# Side chains at the interface: a minibinder and a peptidoglycan binding-like domain

Our target is a peptidoglycan binding-like domain-containing protein from unclassified Candidatus Omnitrophota: MSRIGQEASLDSQIGEVKQRLSVKQIQTALKNAGYFQGEVDGKMGKQTRQAIRDFQKANNLQVDGRVGKNTSKALLAYLENKVK

We start from this 84-residue minibinder: SKIDEIEDILDEYEDKMQIVNKILERLQPIARFYRRSGDLENARIALSNLQFYQRIDQILPNESGFYYQLLHEEMRREEERQQQ

Predicted structure:
Amino acid sequence: MSRIGQEASLDSQIGEVKQRLSVKQIQTALKNAGYFQGEVDGKMGKQTRQAIRDFQKANNLQVDGRVGKNTSKALLAYLENKVK
Amino acid sequence: SKIDEIEDILDEYEDKMQIVNKILERLQPIARFYRRSGDLENARIALSNLQFYQRIDQILPNESGFYYQLLHEEMRREEERQQQ
Repeated sequence: MSRIGQEASLDSQIGEVKQRLSVKQIQTALKNAGYFQGEVDGKMGKQTRQAIRDFQKANNLQVDGRVGKNTSKALLAYLENKVK
Repeated sequence: SKIDEIEDILDEYEDKMQIVNKILERLQPIARFYRRSGDLENARIALSNLQFYQRIDQILPNESGFYYQLLHEEMRREEERQQQ
């Protein structure tokens, strides 16, 4: 493998790391969407998990209380703070 | 209660997943720094650490998935009891 090919492979492997939404981001999105009334404290807890299930049901997602790829994508719409 | 016990287990998994996510968030720019600096030996070491935590990041949600299934079943049973 050439030096250029080795460097391109290393860049690809380093760049493939994906980050999950933090619990605070999840709670903020759920609060902005109207499904979470608790404190944004960064602790998942049962209130947050129930809000996730409610959000998933309303958005025709799999209702499992887990923030996977599809739920994260839907939640991103509510992390943008648009005040008019 | 049995629901509360399962919720506590899920909270522990979420805490661990959050820690791993923070580690990944810090390791990725370190690997990039060494790569851009031309220090390929240290870049590969940092990548190896990154990949180790990426594996843990795949394992934890798979394990917690079992407890999400238990939670769903126990909540269903409790709902049925309250309707009798």

The site has two parts. The binder's two helices cover the target's L10, I14 and V17 at one end, and meet a basic region, including the target's R20, K46, R49 and R66, at the other. The structures and outcomes we will see are computed by a structural model: likely, but untested.

Every substitution is in the binder. Each variant is compared with the template, meaning the best design so far.

## Q28E and A43M

We begin with Q28 in helix 1, which hydrogen-bonds to the backbone of target I14 and rests against V17, and A43 in helix 2, which has no steady partner. With Q28E and A43M, predicted binding is reduced, and the template stays. E28 touches target I14 without the hydrogen bond, while M43 only grazes target L10. Losing the amide donor may matter, but we cannot separate the substitutions.

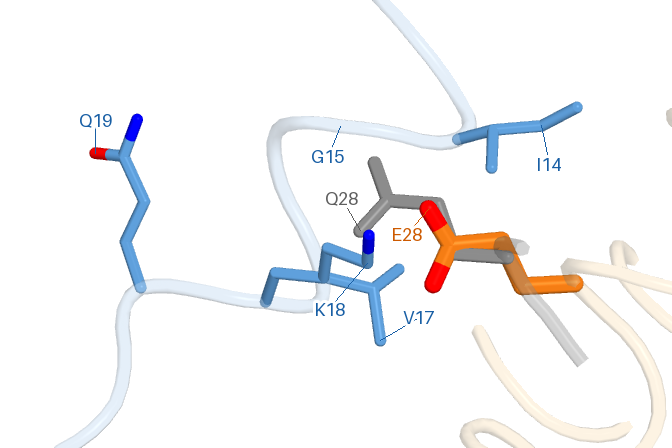
Q28E near target I14, V17 and Q19, with the old side chain gray, the new one orange and target residues blue. The close-ups each come from a single predicted structure, whose polar contacts are dashed; some don't hold up in repeat predictions, and the text doesn't count them.

## Q18Y and L47N

Next, Q18Y changes a residue that brushes target V23 and G42, and L47N changes one nestled against target L10, Q13 and I14. This variant is expected to be a much weaker binder, and we drop it. The model cannot place it with confidence. A polar asparagine may suit that greasy patch poorly, though the tyrosine could also be responsible.

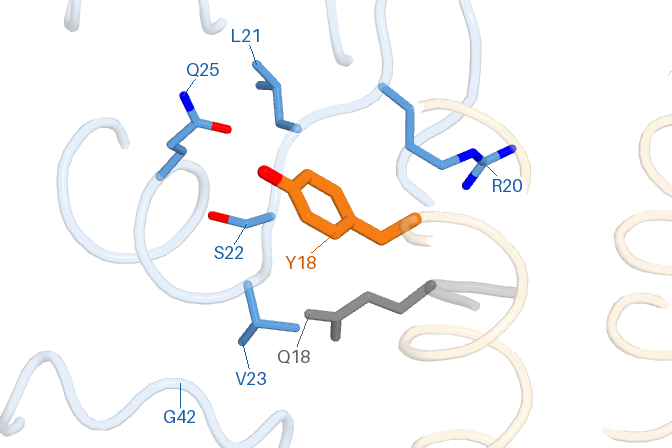
Q18Y near target S22, V23 and G42.

## G65S

Binder G65, in helix 2, lies just within reach of target R66. Serine leaves predicted binding essentially unchanged, so we keep the template. S65 is just as distant, suggesting that it adds little to the interface.

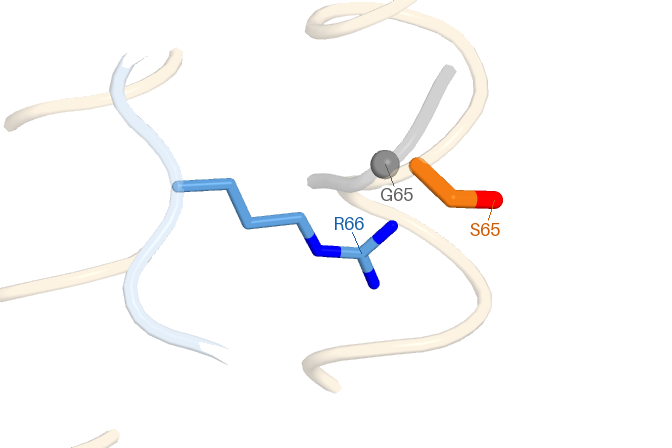
G65S beside target R66.

## Y68R

Further along helix 2, Y68 lies against target R49, G65 and R66. Make it arginine, and we expect a weaker binder, which we set aside. R68 forms a salt bridge with target D64, but leaves R49. The pose shifts, and binder D4 and E7 lose target K46. The new bridge apparently cannot compensate.

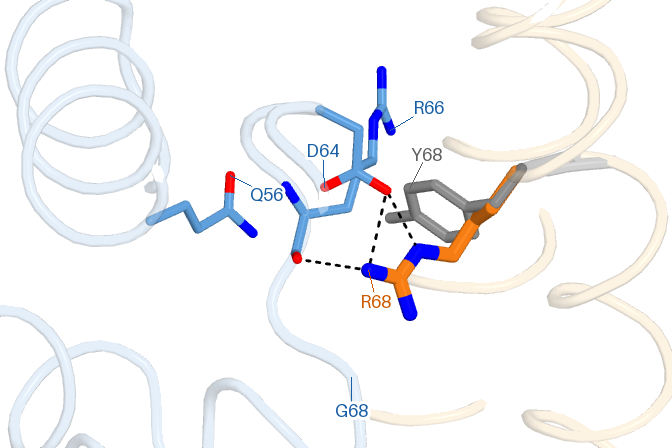
Y68R near target D64 and R66, with the old binder laid onto the new pose.

## P61D

Also in helix 2, P61 makes a backbone hydrogen bond to target R66. With aspartate here, predicted binding is greatly improved, and this becomes our template. D61 keeps that bond and adds salt bridges to target R20 and R66. The likely explanation is that a carboxylate now sits between arginines whose charge proline could not complement.

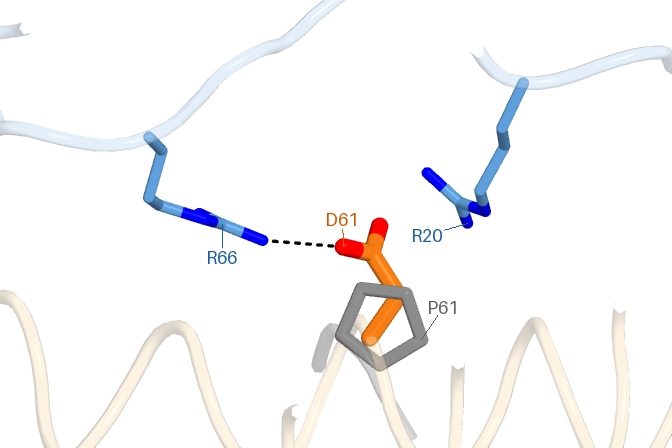
P61D with target R20 and R66.

## R35Y

Over in helix 1, R35 lies along target E7, L10 and D11, forming salt bridges with the acids. The tyrosine variant is expected to bind about as well, and the template stands. Y35 loses the bridges but retains the packing and a hydrogen bond to the backbone of target E7. Perhaps covering this surface matters more than charge.

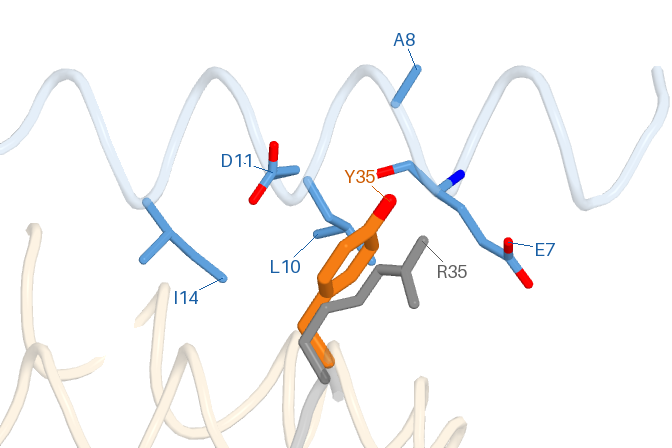
R35Y with target E7, L10 and D11.

## L47G and Y68D

Now we pair L47G, at a leucine touching target Q13 and I14, with Y68D, at the tyrosine against target R49, G65 and R66. Predicted binding is sharply reduced, and neither is kept. G47 hardly reaches the target, while D68 forms a salt bridge to target R66 but leaves R49. Lost packing at either position could explain this.

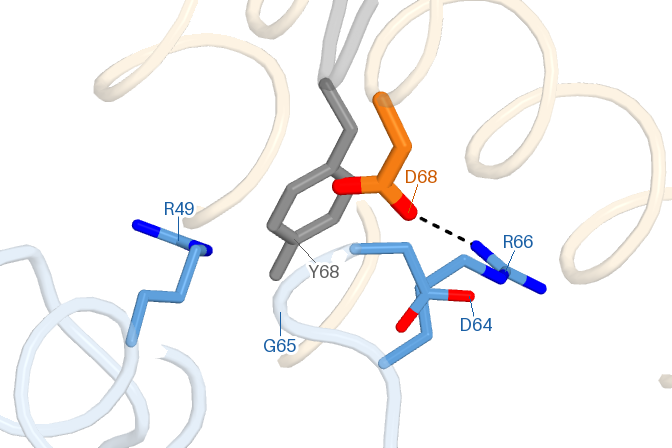
Y68D near target R49, G65 and R66.

## E7K

Binder E7, in helix 1, rests against target K46 and holds R49 through a salt bridge and a backbone hydrogen bond. Reversing its charge gives what should be a far weaker binder by prediction, so the glutamate stays. K7 finds no steady partner, and binder L10 and Y68 both lose target R49. Repulsion probably loosens this whole region.

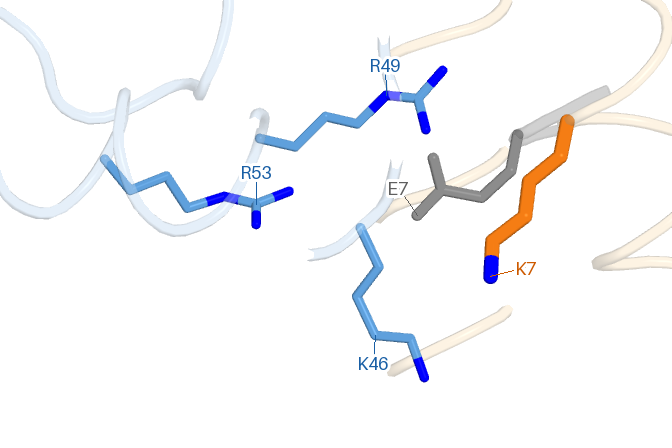
E7K near target K46, R49 and R53.

## D4G

One turn earlier, binder D4 only skims target K46 in this template. With glycine, predicted binding is about the same, and we retain the template. G4 has no lasting contact, so this peripheral acid seems dispensable.

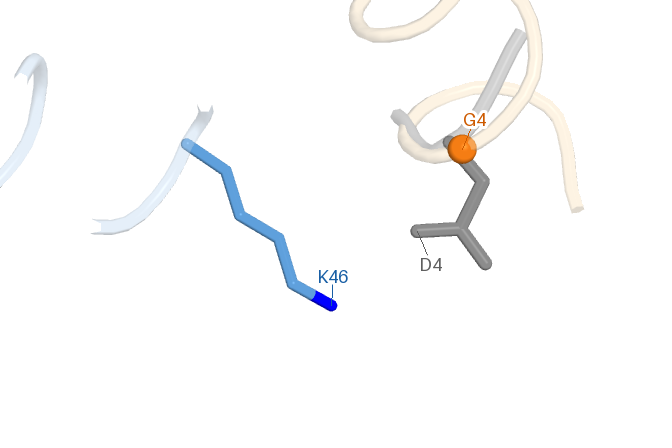
D4G near target K46.

## Q18E and E25Q

In helix 1, Q18 touches target V23 and hydrogen-bonds to the backbone of G42, while E25 just reaches target Q19. Combining Q18E with E25Q is expected to give a stronger binder, and both enter the template. E18 hydrogen-bonds to the backbone of target V23, and Q25 settles against target Q19. A closer fit along this edge may be the reason, but neither substitution can claim the credit alone.

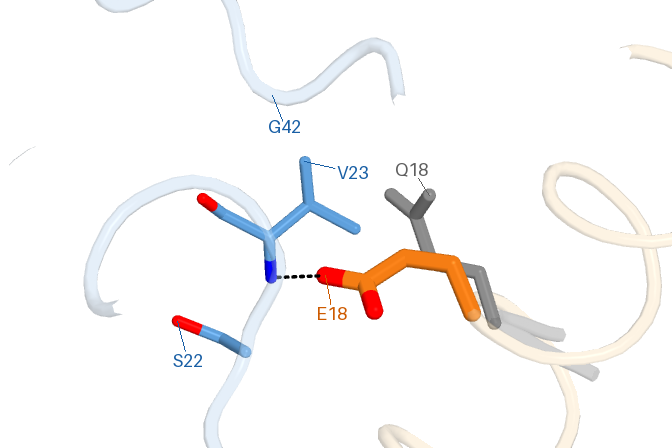
Q18E with target S22, V23 and G42.

## Y68T

We return to binder Y68, now against target R49 and R66. Threonine reduces predicted binding and is not carried forward. T68 touches only R66. Like arginine and aspartate, it gives up target R49, which suggests that the tyrosine's value lies in spanning both arginines.

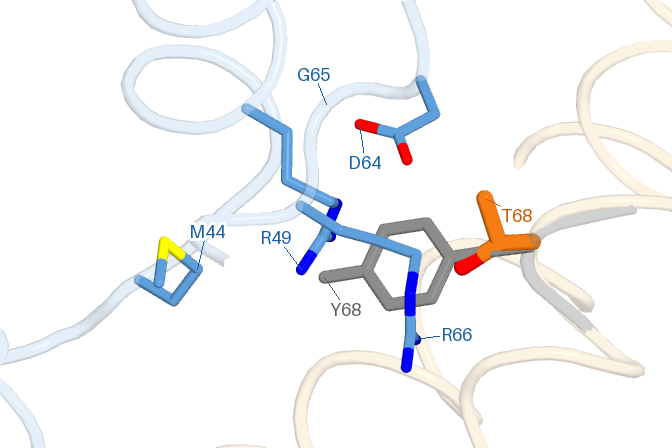
Y68T near target R49, D64 and R66.

## L10E

Binder L10, in helix 1, also leans on target R49. What does glutamate do here? Predicted binding is greatly reduced, and we keep the leucine. E10 scarcely touches target R49, and binder Y68 loses it too. An arginine has a hydrocarbon stem as well as a charged tip, and this position seems to need nonpolar contact.

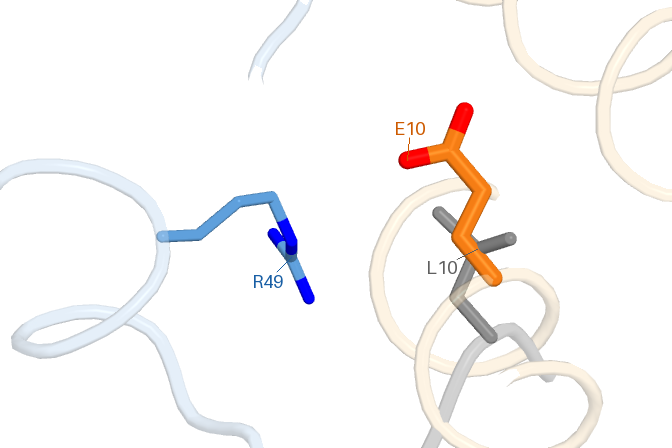
L10E beside target R49.

## E7W

Here tryptophan replaces binder E7, the partner of target K46 and R49. We expect a much weaker binder and discard it. W7 lies against target R49 without the salt bridge or hydrogen bond, while binder L10 and Y68 lose that arginine. The ring may crowd out its neighbours, besides removing a useful charge.

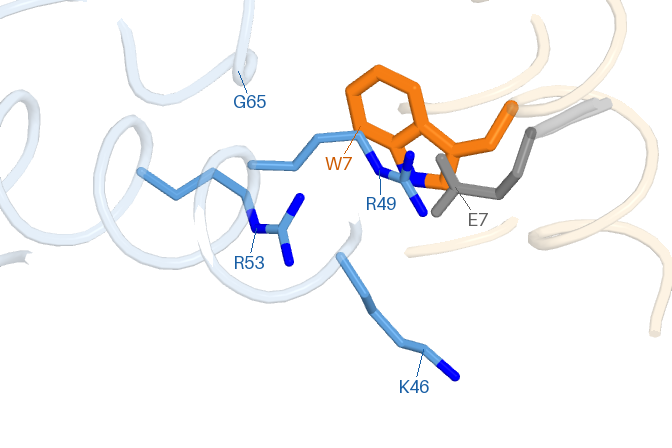
E7W near target K46, R49 and R53.

## D61F and Y68V

This variant combines D61F, at the acid bridging target R20 and R66, with Y68V, at the ring against target R49 and R66. Predicted binding is reduced, so the template holds. F61 touches its arginines without salt bridges, and V68 meets target D64 and R66 but not R49. Either loss could contribute.

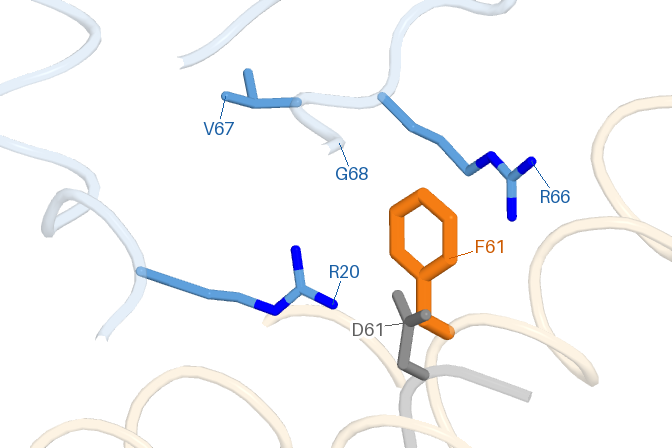
D61F with target R20, R66 and G68.

## D15Q and L24W

In helix 1, D15 brushes target K43, and L24 lightly touches target V17 and Q19. With D15Q and L24W, the expected result is a weaker binder, which we leave behind. Q15 has no steady contact, and W24 rests on target K18. These contacts do not clearly explain the decline.

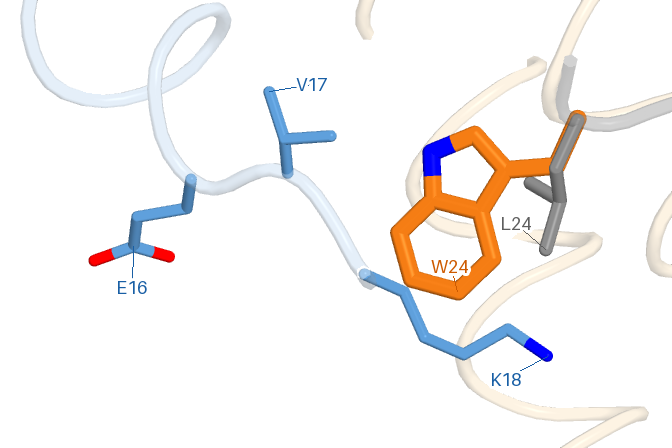
L24W near target E16, V17 and K18.

## L10I

Now binder L10, against target R49, becomes isoleucine. Predicted binding is effectively unchanged, and the template remains. I10 preserves the contact, consistent with a need for aliphatic bulk that glutamate could not supply.

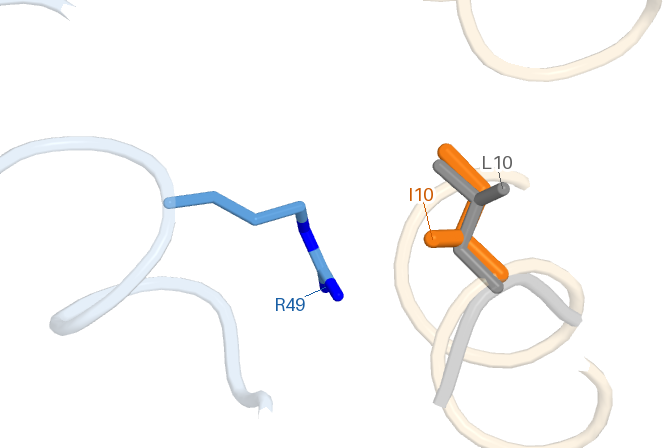
L10I beside target R49.

## E7S

Next, serine takes the place of binder E7, beside target K46 and R49. This variant is expected to bind more weakly and is not adopted. S7 still touches target K46, but both it and binder L10 lose R49. The penalty is smaller than with lysine or tryptophan, perhaps because serine removes the acid without adding repulsion or bulk.

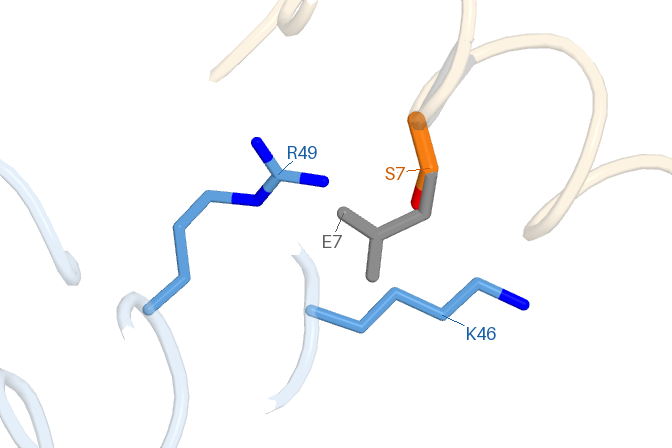
E7S near target K46 and R49.

## L10F and Y68H

Binder L10 touches target R49, and Y68 touches both R49 and R66. With L10F and Y68H together, predicted binding is strongly reduced, and we keep neither. F10 reaches both arginines, while H68 leaves R49 and hydrogen-bonds to the backbone of target D64. Binder E7 also loses its backbone bond to target R49. The fit around that arginine seems disturbed, though either ring could be responsible.

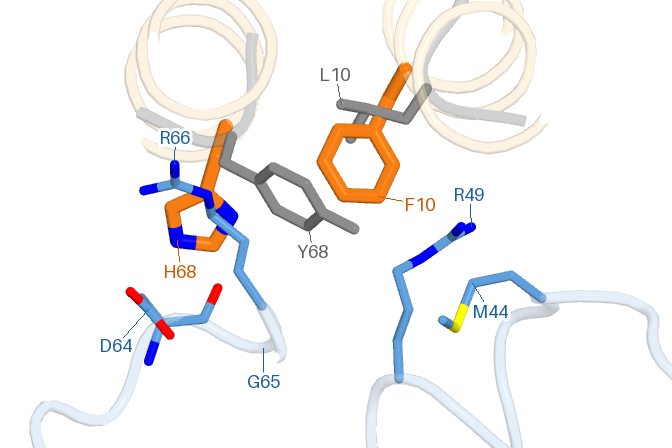
Y68H and L10F near target R49, D64 and R66.

## R35Y on the current template

Binder R35 still lies along target E7, L10 and D11, with salt bridges to the acids. Tyrosine again leaves predicted binding about level, and we keep arginine. This time Y35 touches only target L10 and D11, reinforcing the inference that the bridges are not essential.

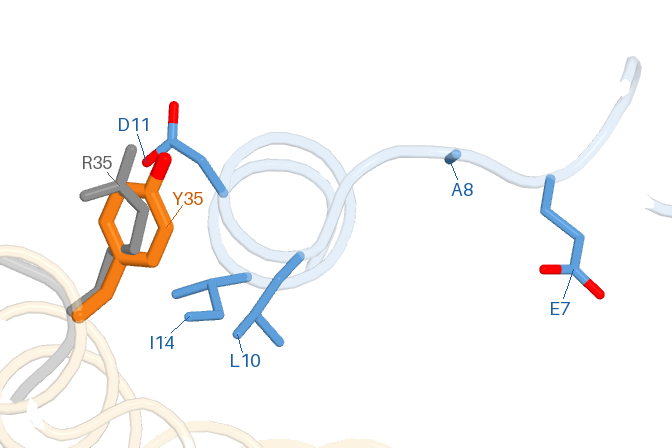
R35Y near target E7, L10 and D11.

## What this target wants

The best design carries P61D, Q18E and E25Q. Its interface is modelled with confidence, and it is expected to be a much stronger binder than our starting design.

Here is its sequence: SKIDEIEDILDEYEDKMEIVNKILQRLQPIARFYRRSGDLENARIALSNLQFYQRIDQILDNESGFYYQLLHEEMRREEERQQQ

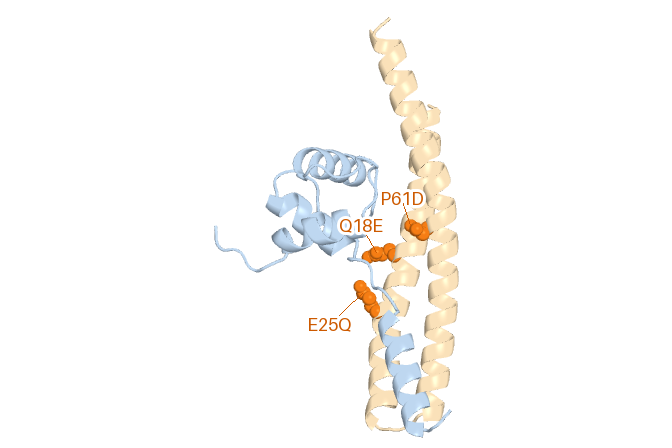
The final complex, with the target pale blue, the binder pale orange and side chains that differ from the start as orange spheres.

The predictions favor a binder that meets the target's arginines with both charge and packing. They favor glutamate at binder position 7 for target R49, and aspartate at 61 between target R20 and R66. Alongside these, they favor leucine or isoleucine at 10, and tyrosine at 68 spanning target R49 and R66.

Elsewhere the evidence comes from paired substitutions and is less certain. It supports keeping binder L47 against target Q13 and I14, keeping Q28 for backbone hydrogen bonds, and using E18 with Q25 along the edge. Binder positions 4, 35 and 65 tolerate the replacements tried.

The predictions argue against losing the acid at binder position 7, putting an acid at 10, or giving up the tyrosine at 68. Charge alone is not enough: even beside the same target arginine, one position calls for a carboxylate and its neighbour for a hydrocarbon.